# Side-chain replacements in an antibody Fv against a DUF3757 domain-containing protein

The target was a DUF3757 domain-containing protein from Candidatus Fukatsuia.

Target sequence: MKVSHALFMIVSYMSVTSSWAIDGSCPPSSQITKQCNDKECTYTATYPPEGLGWTSARQRKENLDNSRPELNFKEAIILIDKKVAPFVCVYSSAGYDNKDLRLLVSSPVKSTVNKDSNHWKENKQLNRWSCVDSDPASCVFEYSQ

Starting Fv, numbered sequentially along each chain: VH: QVQLVQSGAEVKKPGASVKVSCKASGYTLTSYGISWVRQAPGQGLEWMGVIFLKDDTDYAQKLQGRVTMTTDTSTSTAYMELRSLRSDDTAVYYCARFELYSFDVWGQGTTVTVSS VL: DIQMTQSPSSLSASVGDRVTITCRASEDVMFFLSWYQQKPGKAPKLLIYAADSVETGVPSRFSGSGSGTDFTLTISSLQPEDFATYYCQQTASDFTFGQGTKLEIK

This is the structural model for those sequences.
Amino acid sequence: MKVSHALFMIVSYMSVTSSWAIDGSCPPSSQITKQCNDKECTYTATYPPEGLGWTSARQRKENLDNSRPELNFKEAIILIDKKVAPFVCVYSSAGYDNKDLRLLVSSPVKSTVNKDSNHWKENKQLNRWSCVDSDPASCVFEYSQ
Amino acid sequence: QVQLVQSGAEVKKPGASVKVSCKASGYTLTSYGISWVRQAPGQGLEWMGVIFLKDDTDYAQKLQGRVTMTTDTSTSTAYMELRSLRSDDTAVYYCARFELYSFDVWGQGTTVTVSS
Amino acid sequence: DIQMTQSPSSLSASVGDRVTITCRASEDVMFFLSWYQQKPGKAPKLLIYAADSVETGVPSRFSGSGSGTDFTLTISSLQPEDFATYYCQQTASDFTFGQGTKLEIK
């Protein structure tokens, strides 16, 4: 009596599927655009990776003009110990209102810190990881859908 | 117009379960999470948990093991089930849309009364 | 658990007054702080999110400020429709609410 090895290999092969973690970083300032409708404005980006959306809090249009202030990347922050951890990209905003701009991922994804980077520092008192750099590409994180 | 419409009032006995529905309209349910919040008579708001698509949930620790949150994208409806009911589960139960780490749209509330 | 403590628990004020309500988190929540208004028998209504961003349709007399652990809701000139209970909420961790502040007409 002989059992087909092809059947066992087919079953084994089909059970090896897995999802892959993807590297991302905060958008460079040049990729951030200001978008307004009749009532409010937001800042958005679709970078990186392509298809990962970033958005700011909505601001009422009566409080903003149409010009975009100069934005300089300041910091990436990941809060610890939640499945849907807040991830924040912070940019200094010189000029108009002098407030930092904060971008969040438009649709929350599961994300983790890339701990192999020399740029990430853990703040245990504040329960977060922070990456302070002038170049957002230095603040690499991993995420999956 | 964005709306969340909840199922009607429920009266339950201790030990039973309750399942409250929350139907979304005016937006695509798949783009946002749904959170559940309850309010006992004369008391403040208590967060119960949040669900995103693909059954990604995060429950309040005191309710872990007794609560289940689900969605049905074909009907644009979210559900919250609370099991092993006790008298102190008597409350108004709200669903709320999760956006930018806040709750921007709320259902009208569902009164659940647990009494023997 | 991040505990949220509001002050005061209740407040009496007159139309036209400037009102300030505070909220303190037991741990750093950055700017993940929202304010809600609730009237008796009604669902809460979002006023402020991300600590200082005013929700669409909310009158400009409402403002929020603060970051980290200390936050403030301000109503610059109180109107009759503003008498309600106000809640802060953090969403940095377990999404807890403050105990509420009841604002009553004097």
């Amino acid at each position: 009596m002989k059992v087909s090895h092809a059947l066992f290999m087919i079953v084994s092969y089909m059970s090896v599927t897995s999802s892959w973690a993807i590297d991302g970083s905060c958008p460079p300032s040049s990729q951030i655009t200001k978008q307004c409708n009749d009532k409010e404005c937001t800042y958005t980006a679709t970078y990186p990776p392509e298809g990962l959306g970033w958005t700011s809090a909505r601001q009422r249009k009566e409080n903003l003009d149409n010009s975009r202030p100069e934005l300089n990347f300041k910091e990436a922050i990941i809060l610890i110990d939640k499945k849907v951890a807040p991830f924040v990209c912070v940019y200094s905003s010189a000029g108009y209102d002098n407030k930092d701009l904060r971008l969040l991922v438009s649709s929350p994804v599961k994300s983790t810190v890339n701990k192999d980077s020399n740029h990430w520092k853990e703040n245990k008192q504040l329960n977060r990881w922070s990456c302070v750099d002038s170049d957002p590409a230095s603040c690499v994180f991993e995420y999956s859908q | 117009q964005v709306q969340l419409v909840q199922s009607g009032a429920e009266v339950k006995k201790p030990g039973a379960s309750v399942k409250v529905s929350c139907k979304a309209s005016g937006y695509t349910l798949t783009s946002y999470g749904i959170s559940w919040v309850r309010q006992a008579p004369g008391q403040g708001l208590e967060w119960m948990g949040v669900i995103f698509l693909k059954d990604d949930t995060d429950y309040a620790q005191k309710l872990q093991g007794r609560v289940t949150m689900t969605t049905d994208t074909s009907t644009s409806t979210a559900y919250m089930e609370l099991r092993s009911l006790r008298s102190d589960d008597t409350a108004v139960y709200y669903c709320a849309r999760f956006e930018l780490y806040s709750f921007d749209v709320w259902g009208q509330g569902t009164t659940v009364t647990v009494s023997s | 658990d991040i505990q949220m403590t509001q002050s005061p628990s209740s407040l009496s004020a007159s139309v036209g007054d400037r009102v300030t309500i505070t909220c303190r988190a037991s741990e750093d929540v950055m700017f993940f702080l929202s304010w809600y208004q609730q009237k008796p028998g009604k669902a809460p209504k979002l006023l402020i999110y991300a600590a200082d961003s005013v929700e669409t349709g909310v009158p400009s007399r409402f403002s929020g400020s603060g970051s980290g652990t200390d936050f403030t809701l301000t109503i610059s000139s109180l109107q009759p429709e503003d008498f309600a209970t106000y809640y802060c909420q953090q969403t940095a961790s377990d999404f807890t609410f403050g105990q509420g502040t009841k604002l009553e007409i004097k």

Every structure here, and every gain, loss or tie in binding, was computed rather than measured.

## 1. Light F32L

The light F32L mutant, set against the starting design as reference, was predicted to be a much weaker binder. In CDR-L1, F32 had rested on a hydrophobic patch formed by target L79, P86, V88 and L104. Leucine reached only P86 and L104, and polar contacts elsewhere rearranged. Hydrophobicity alone was apparently insufficient: this patch seemed to need the breadth of the phenyl ring.

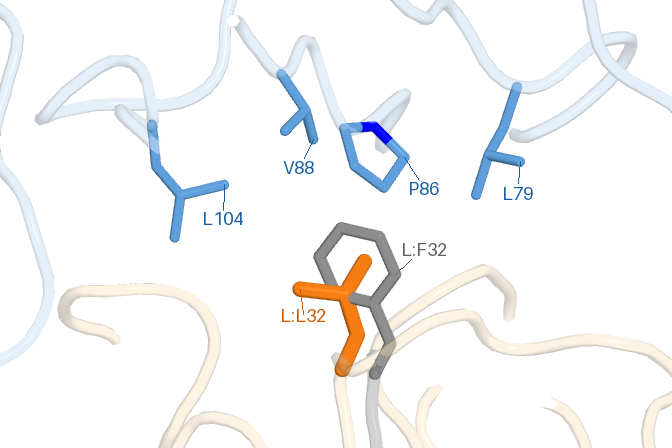
Light F32L beside target L79, P86, V88 and L104, with the old side chain gray, the new one orange and target residues blue. The close-ups each come from a single predicted structure, whose polar contacts are dashed; the text goes by what most predictions agree on, which may be fewer bonds.

## 2. Heavy Y101S

With heavy Y101S applied, predicted binding was sharply reduced. The CDR-H3 tyrosine had lain against target P86, whereas serine made no lasting contact. Heavy F52 also left target P108, and heavy D58 lost its salt bridge to target K82. Serine kept a hydroxyl, but presumably lacked the reach and nonpolar surface to stand in for tyrosine.

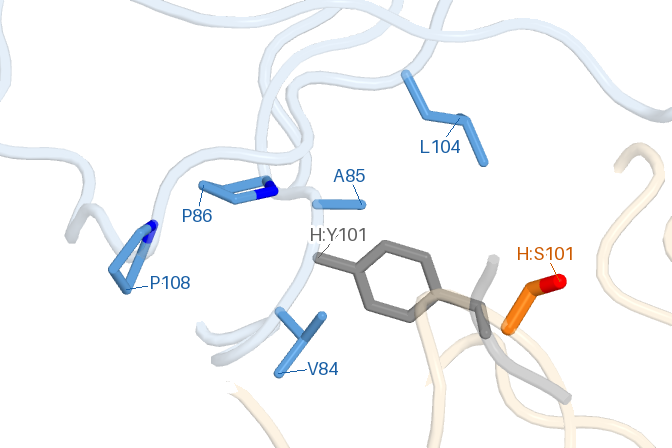
Heavy Y101S with target V84, A85, P86, L104 and P108.

## 3. Heavy D58Q

Heavy D58Q, placed in the reference, appeared favorable to modelled binding. This CDR-H2 replacement exchanged a salt bridge with target K82 for packing against target K83. K82 found new partners in light E27 and I2, while heavy Y101 gained a hydrogen bond to the backbone of target V105. A longer, neutral side chain may have let the lysine-bearing loop settle more comfortably. The mutant became the reference.

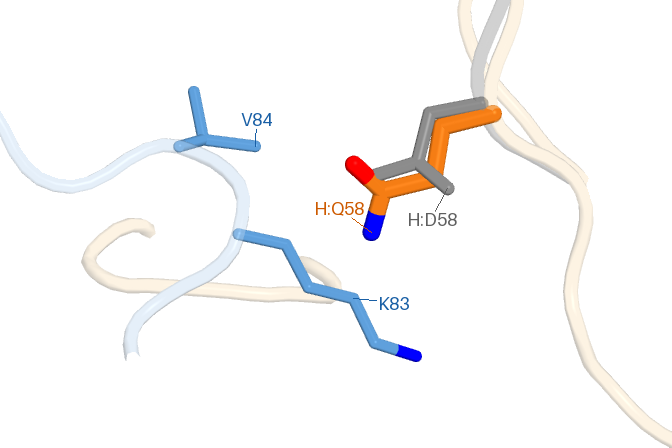
Heavy D58Q near target K83 and V84, with the old binder laid onto the new pose.

## 4. Light D94T and F95Y

Introduced together into the reference, light D94T and F95Y produced a loss in predicted binding. Both sat in CDR-L3, where neither aspartate nor threonine at 94 held a contact. F95 had packed against target V84, but tyrosine only grazed target P108, and light I2 and D28 lost their hold on target K82. Giving up the nonpolar V84 contact was a plausible cause, although the replacements were not tested separately.

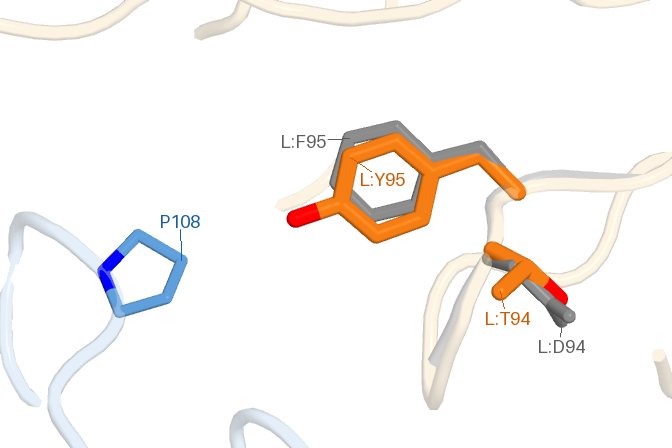
Light D94T and F95Y with target P108, the old binder laid onto the new pose.

## 5. Heavy F52Y

The heavy F52Y mutant was computed to bind more weakly than the reference. Its CDR-H2 ring moved from target P108 to V84. Meanwhile, heavy E99 lost a salt bridge to target R58, heavy Y101 its hydrogen bond to target V105, and light I2 its contact with target K82. In this pose, accommodating the added hydroxyl seemed to cost interactions elsewhere.

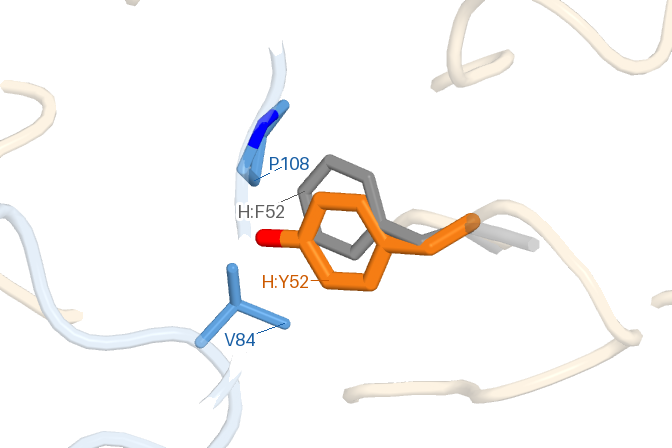
Heavy F52Y with target V84 and P108, the old binder laid onto the new pose.

## 6. Light S53A and A92Y

With light S53A and A92Y applied, modelled binding was enhanced. In CDR-L2, S53 had only brushed target A57, and alanine made no steady contact. In CDR-L3, A92 had skimmed target L79 and the K82–A85 loop, whereas tyrosine packed against L79 and formed a hydrogen bond with the K82 backbone.

The pose shifted, bringing heavy F52 onto target V84 and light F32 onto target K82, while heavy Q58, light I2 and light E27 lost their lysine contacts. Filling spare room beside L79 was a likely explanation, but neither replacement was isolated. Both were carried into the new reference.

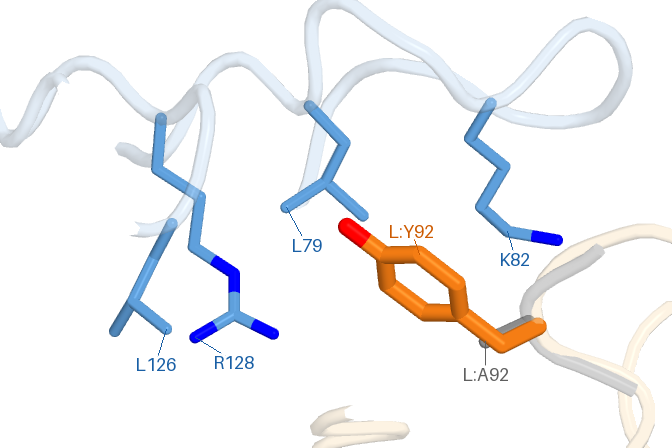
Light A92Y with target L79, K82, L126 and R128, the old binder laid onto the new pose.

## 7. Heavy Y101W

In the reference, heavy Y101W seemed unfavorable to predicted binding. Y101 by now lay against target S56, A57 and L104, with a hydrogen bond to the A57 backbone. Tryptophan kept L104 and reached P86 but gave up the rest, and light M30 and F32 both slid off target L79. Taken with the serine result, this suggested that the site wanted tyrosine's particular combination of ring size and polar tip.

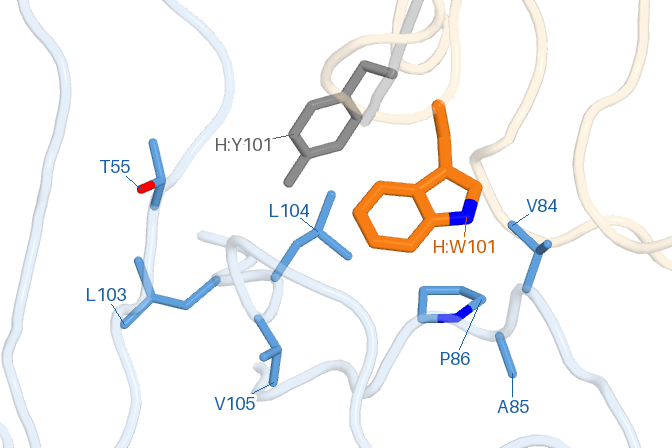
Heavy Y101W with target T55, V84, A85, P86 and L103–V105.

## 8. Light F32W

Introduced into the reference, light F32W produced a large loss in computed binding. F32 had been nestled against target L79, K82 and L104. The mutant could not be placed reliably on the target, so its contacts were unknown. The larger indole may have crowded a space that leucine had underfilled.

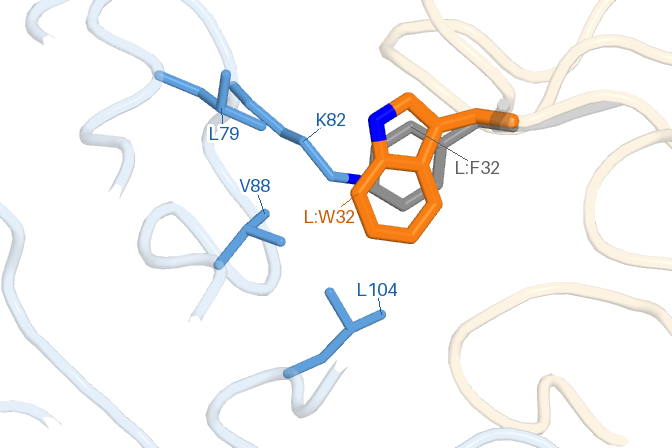
Light F32W with target L79, K82, V88 and L104, the mutant laid onto the earlier design's pose.

## 9. Heavy F98V and light D28Q

The mutant combining heavy F98V and light D28Q was predicted to bind far more weakly than the reference. F98, in CDR-H3, had packed against target V84. D28, in CDR-L1, had touched target L126 and formed a salt bridge with target R128. No trustworthy pose emerged for the mutant. Valine shortened a hydrophobic side chain and glutamine removed a complementary charge, so either or both could have been responsible.

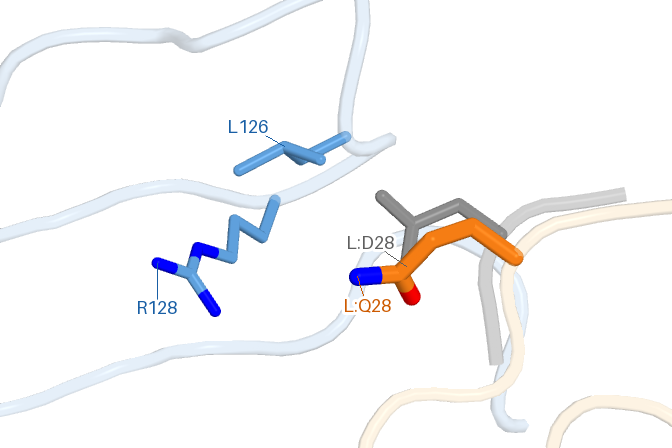
Light D28Q with target L126 and R128.

## 10. Light T56Q

With light T56Q applied, predicted binding was essentially maintained. The CDR-L2 threonine had formed a hydrogen bond with target E40, and glutamine packed against that residue instead. Either the hydrogen bond contributed little or the packing made up for it. The reference kept threonine.

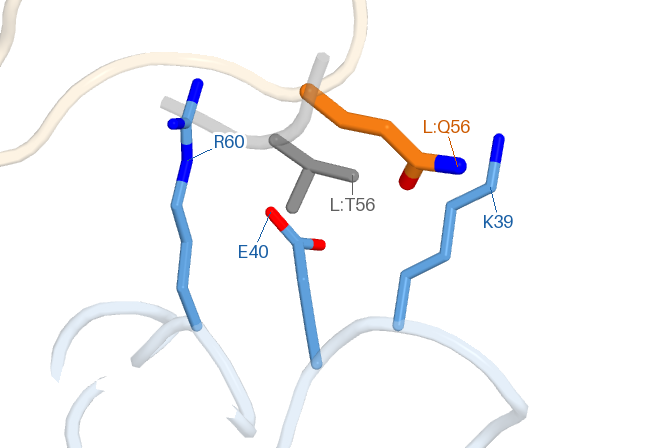
Light T56Q with target K39, E40 and R60.

## 11. Heavy F52Y

Heavy F52Y, placed in a reference that now carried light S53A and A92Y, appeared favorable to computed binding. F52 had touched target V84, and tyrosine kept that contact while adding target K83. Light D28 gained a backbone hydrogen bond with target R128, and light Y92 both packed against and hydrogen-bonded to that arginine.

The same replacement had lowered predicted binding in mutant 5. Here the ring already sat on V84, so the shifted pose may have let tyrosine fit without disrupting other contacts. This mutant became the reference.

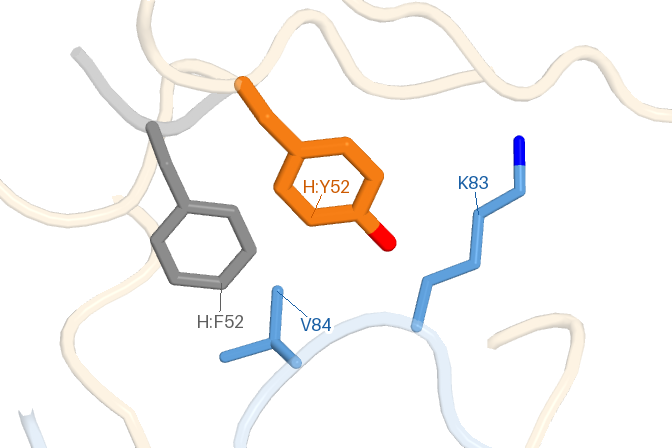
Heavy F52Y with target K83 and V84.

## 12. Heavy K54R

Introduced into the reference, heavy K54R produced a loss in modelled binding. Neither side chain at this CDR-H2 position engaged the target steadily. Heavy Y32 lost its hydrogen bond to the backbone of target S106, and light E55 came close to the like-charged target E40. New contacts from heavy E99 to target R58 and light T56 to target K39 apparently did not compensate, and any effect of the arginine was probably indirect.

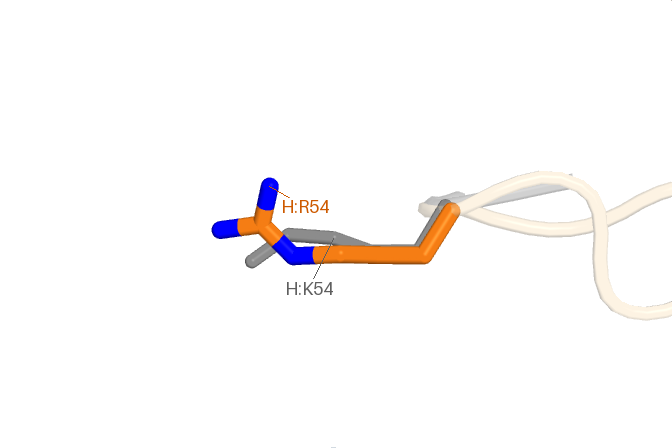
Heavy K54R, the old binder laid onto the new pose, with no target residue close enough to draw.

## 13. Heavy K54E

The heavy K54E mutant was also predicted to be a weaker binder than the reference. Glutamate made no lasting target contact, and the hydrogen bond from heavy Y32 to target S106 again disappeared. Since keeping and reversing the charge both hurt, charge alone was an unlikely explanation. Lysine may have helped position the neighboring loops, though the contacts did not show how.

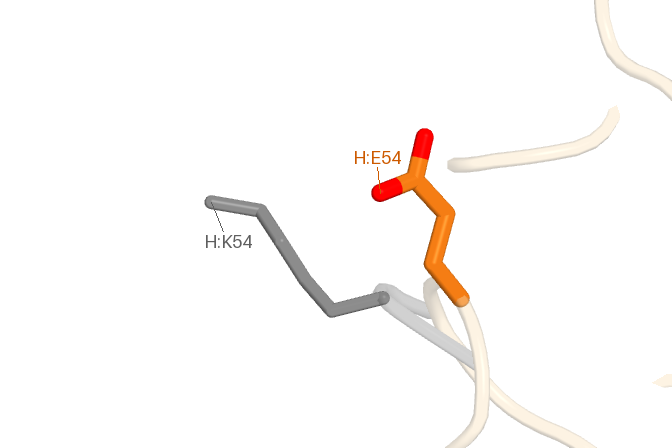
Heavy K54E, the old binder laid onto the new pose, with no target residue within drawing range.

## 14. Light Y49W

With light Y49W applied, computed binding was greatly reduced. This framework tyrosine had packed against target A57 and R58 and formed a hydrogen bond with the R58 backbone. The mutant yielded no dependable pose. Tryptophan was perhaps too bulky here, or unable to reproduce that hydrogen bond.

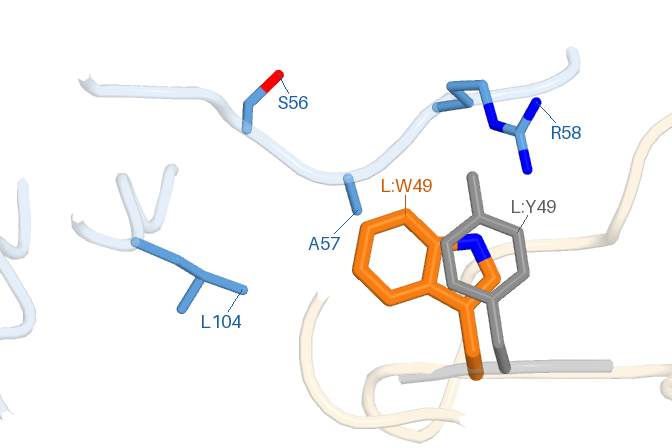
Light Y49W with target S56, A57, R58 and L104.

## What the predictions favored against this target

The best design was mutant 11, carrying heavy F52Y and D58Q with light S53A and A92Y. Its modelled interface was confident, and its predicted binding was far better than the starting design's.

Final Fv: VH: QVQLVQSGAEVKKPGASVKVSCKASGYTLTSYGISWVRQAPGQGLEWMGVIYLKDDTQYAQKLQGRVTMTTDTSTSTAYMELRSLRSDDTAVYYCARFELYSFDVWGQGTTVTVSS VL: DIQMTQSPSSLSASVGDRVTITCRASEDVMFFLSWYQQKPGKAPKLLIYAADAVETGVPSRFSGSGSGTDFTLTISSLQPEDFATYYCQQTYSDFTFGQGTKLEIK

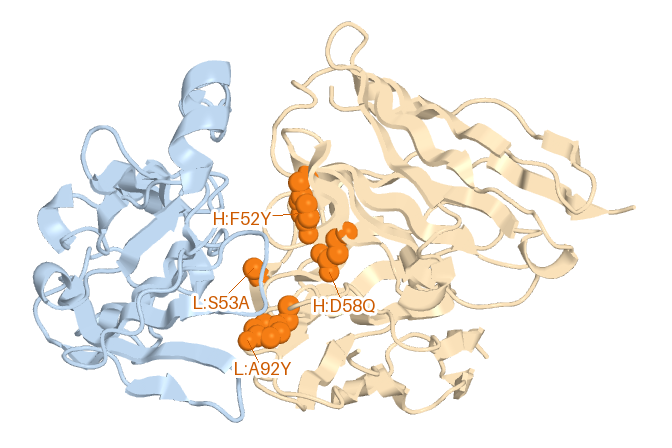
The final complex, with the target pale blue, the binder pale orange and side chains that differ from the start as orange spheres.

The predictions favored closely fitted aromatic rings over the target's L79, V88 and L104 surface, supplied by light F31, F32 and Y92. Along target T55–R58, they favored tyrosines at heavy 101 and light 49, both combining packing with hydrogen bonds to the target backbone. Target V84 was covered by heavy Y32, F98 and Y52, with the last preferred over phenylalanine only after the pose shifted.

Acidic side chains met the target's basic residues: light D28 with R128, light D52 with K99, light E55 with R58 and heavy D56 with K83. None was replaced alone, so their individual worth remained uncertain. Heavy 58 did better as neutral glutamine despite giving up a salt bridge, and light 56 accepted threonine or glutamine.

The replacements to avoid, by these predictions, were tryptophan at light 32, light 49 or heavy 101, shrinking to leucine at light 32 or serine at heavy 101, and arginine or glutamate at heavy 54. Light D94T with F95Y, and heavy F98V with light D28Q, were disfavored as pairs.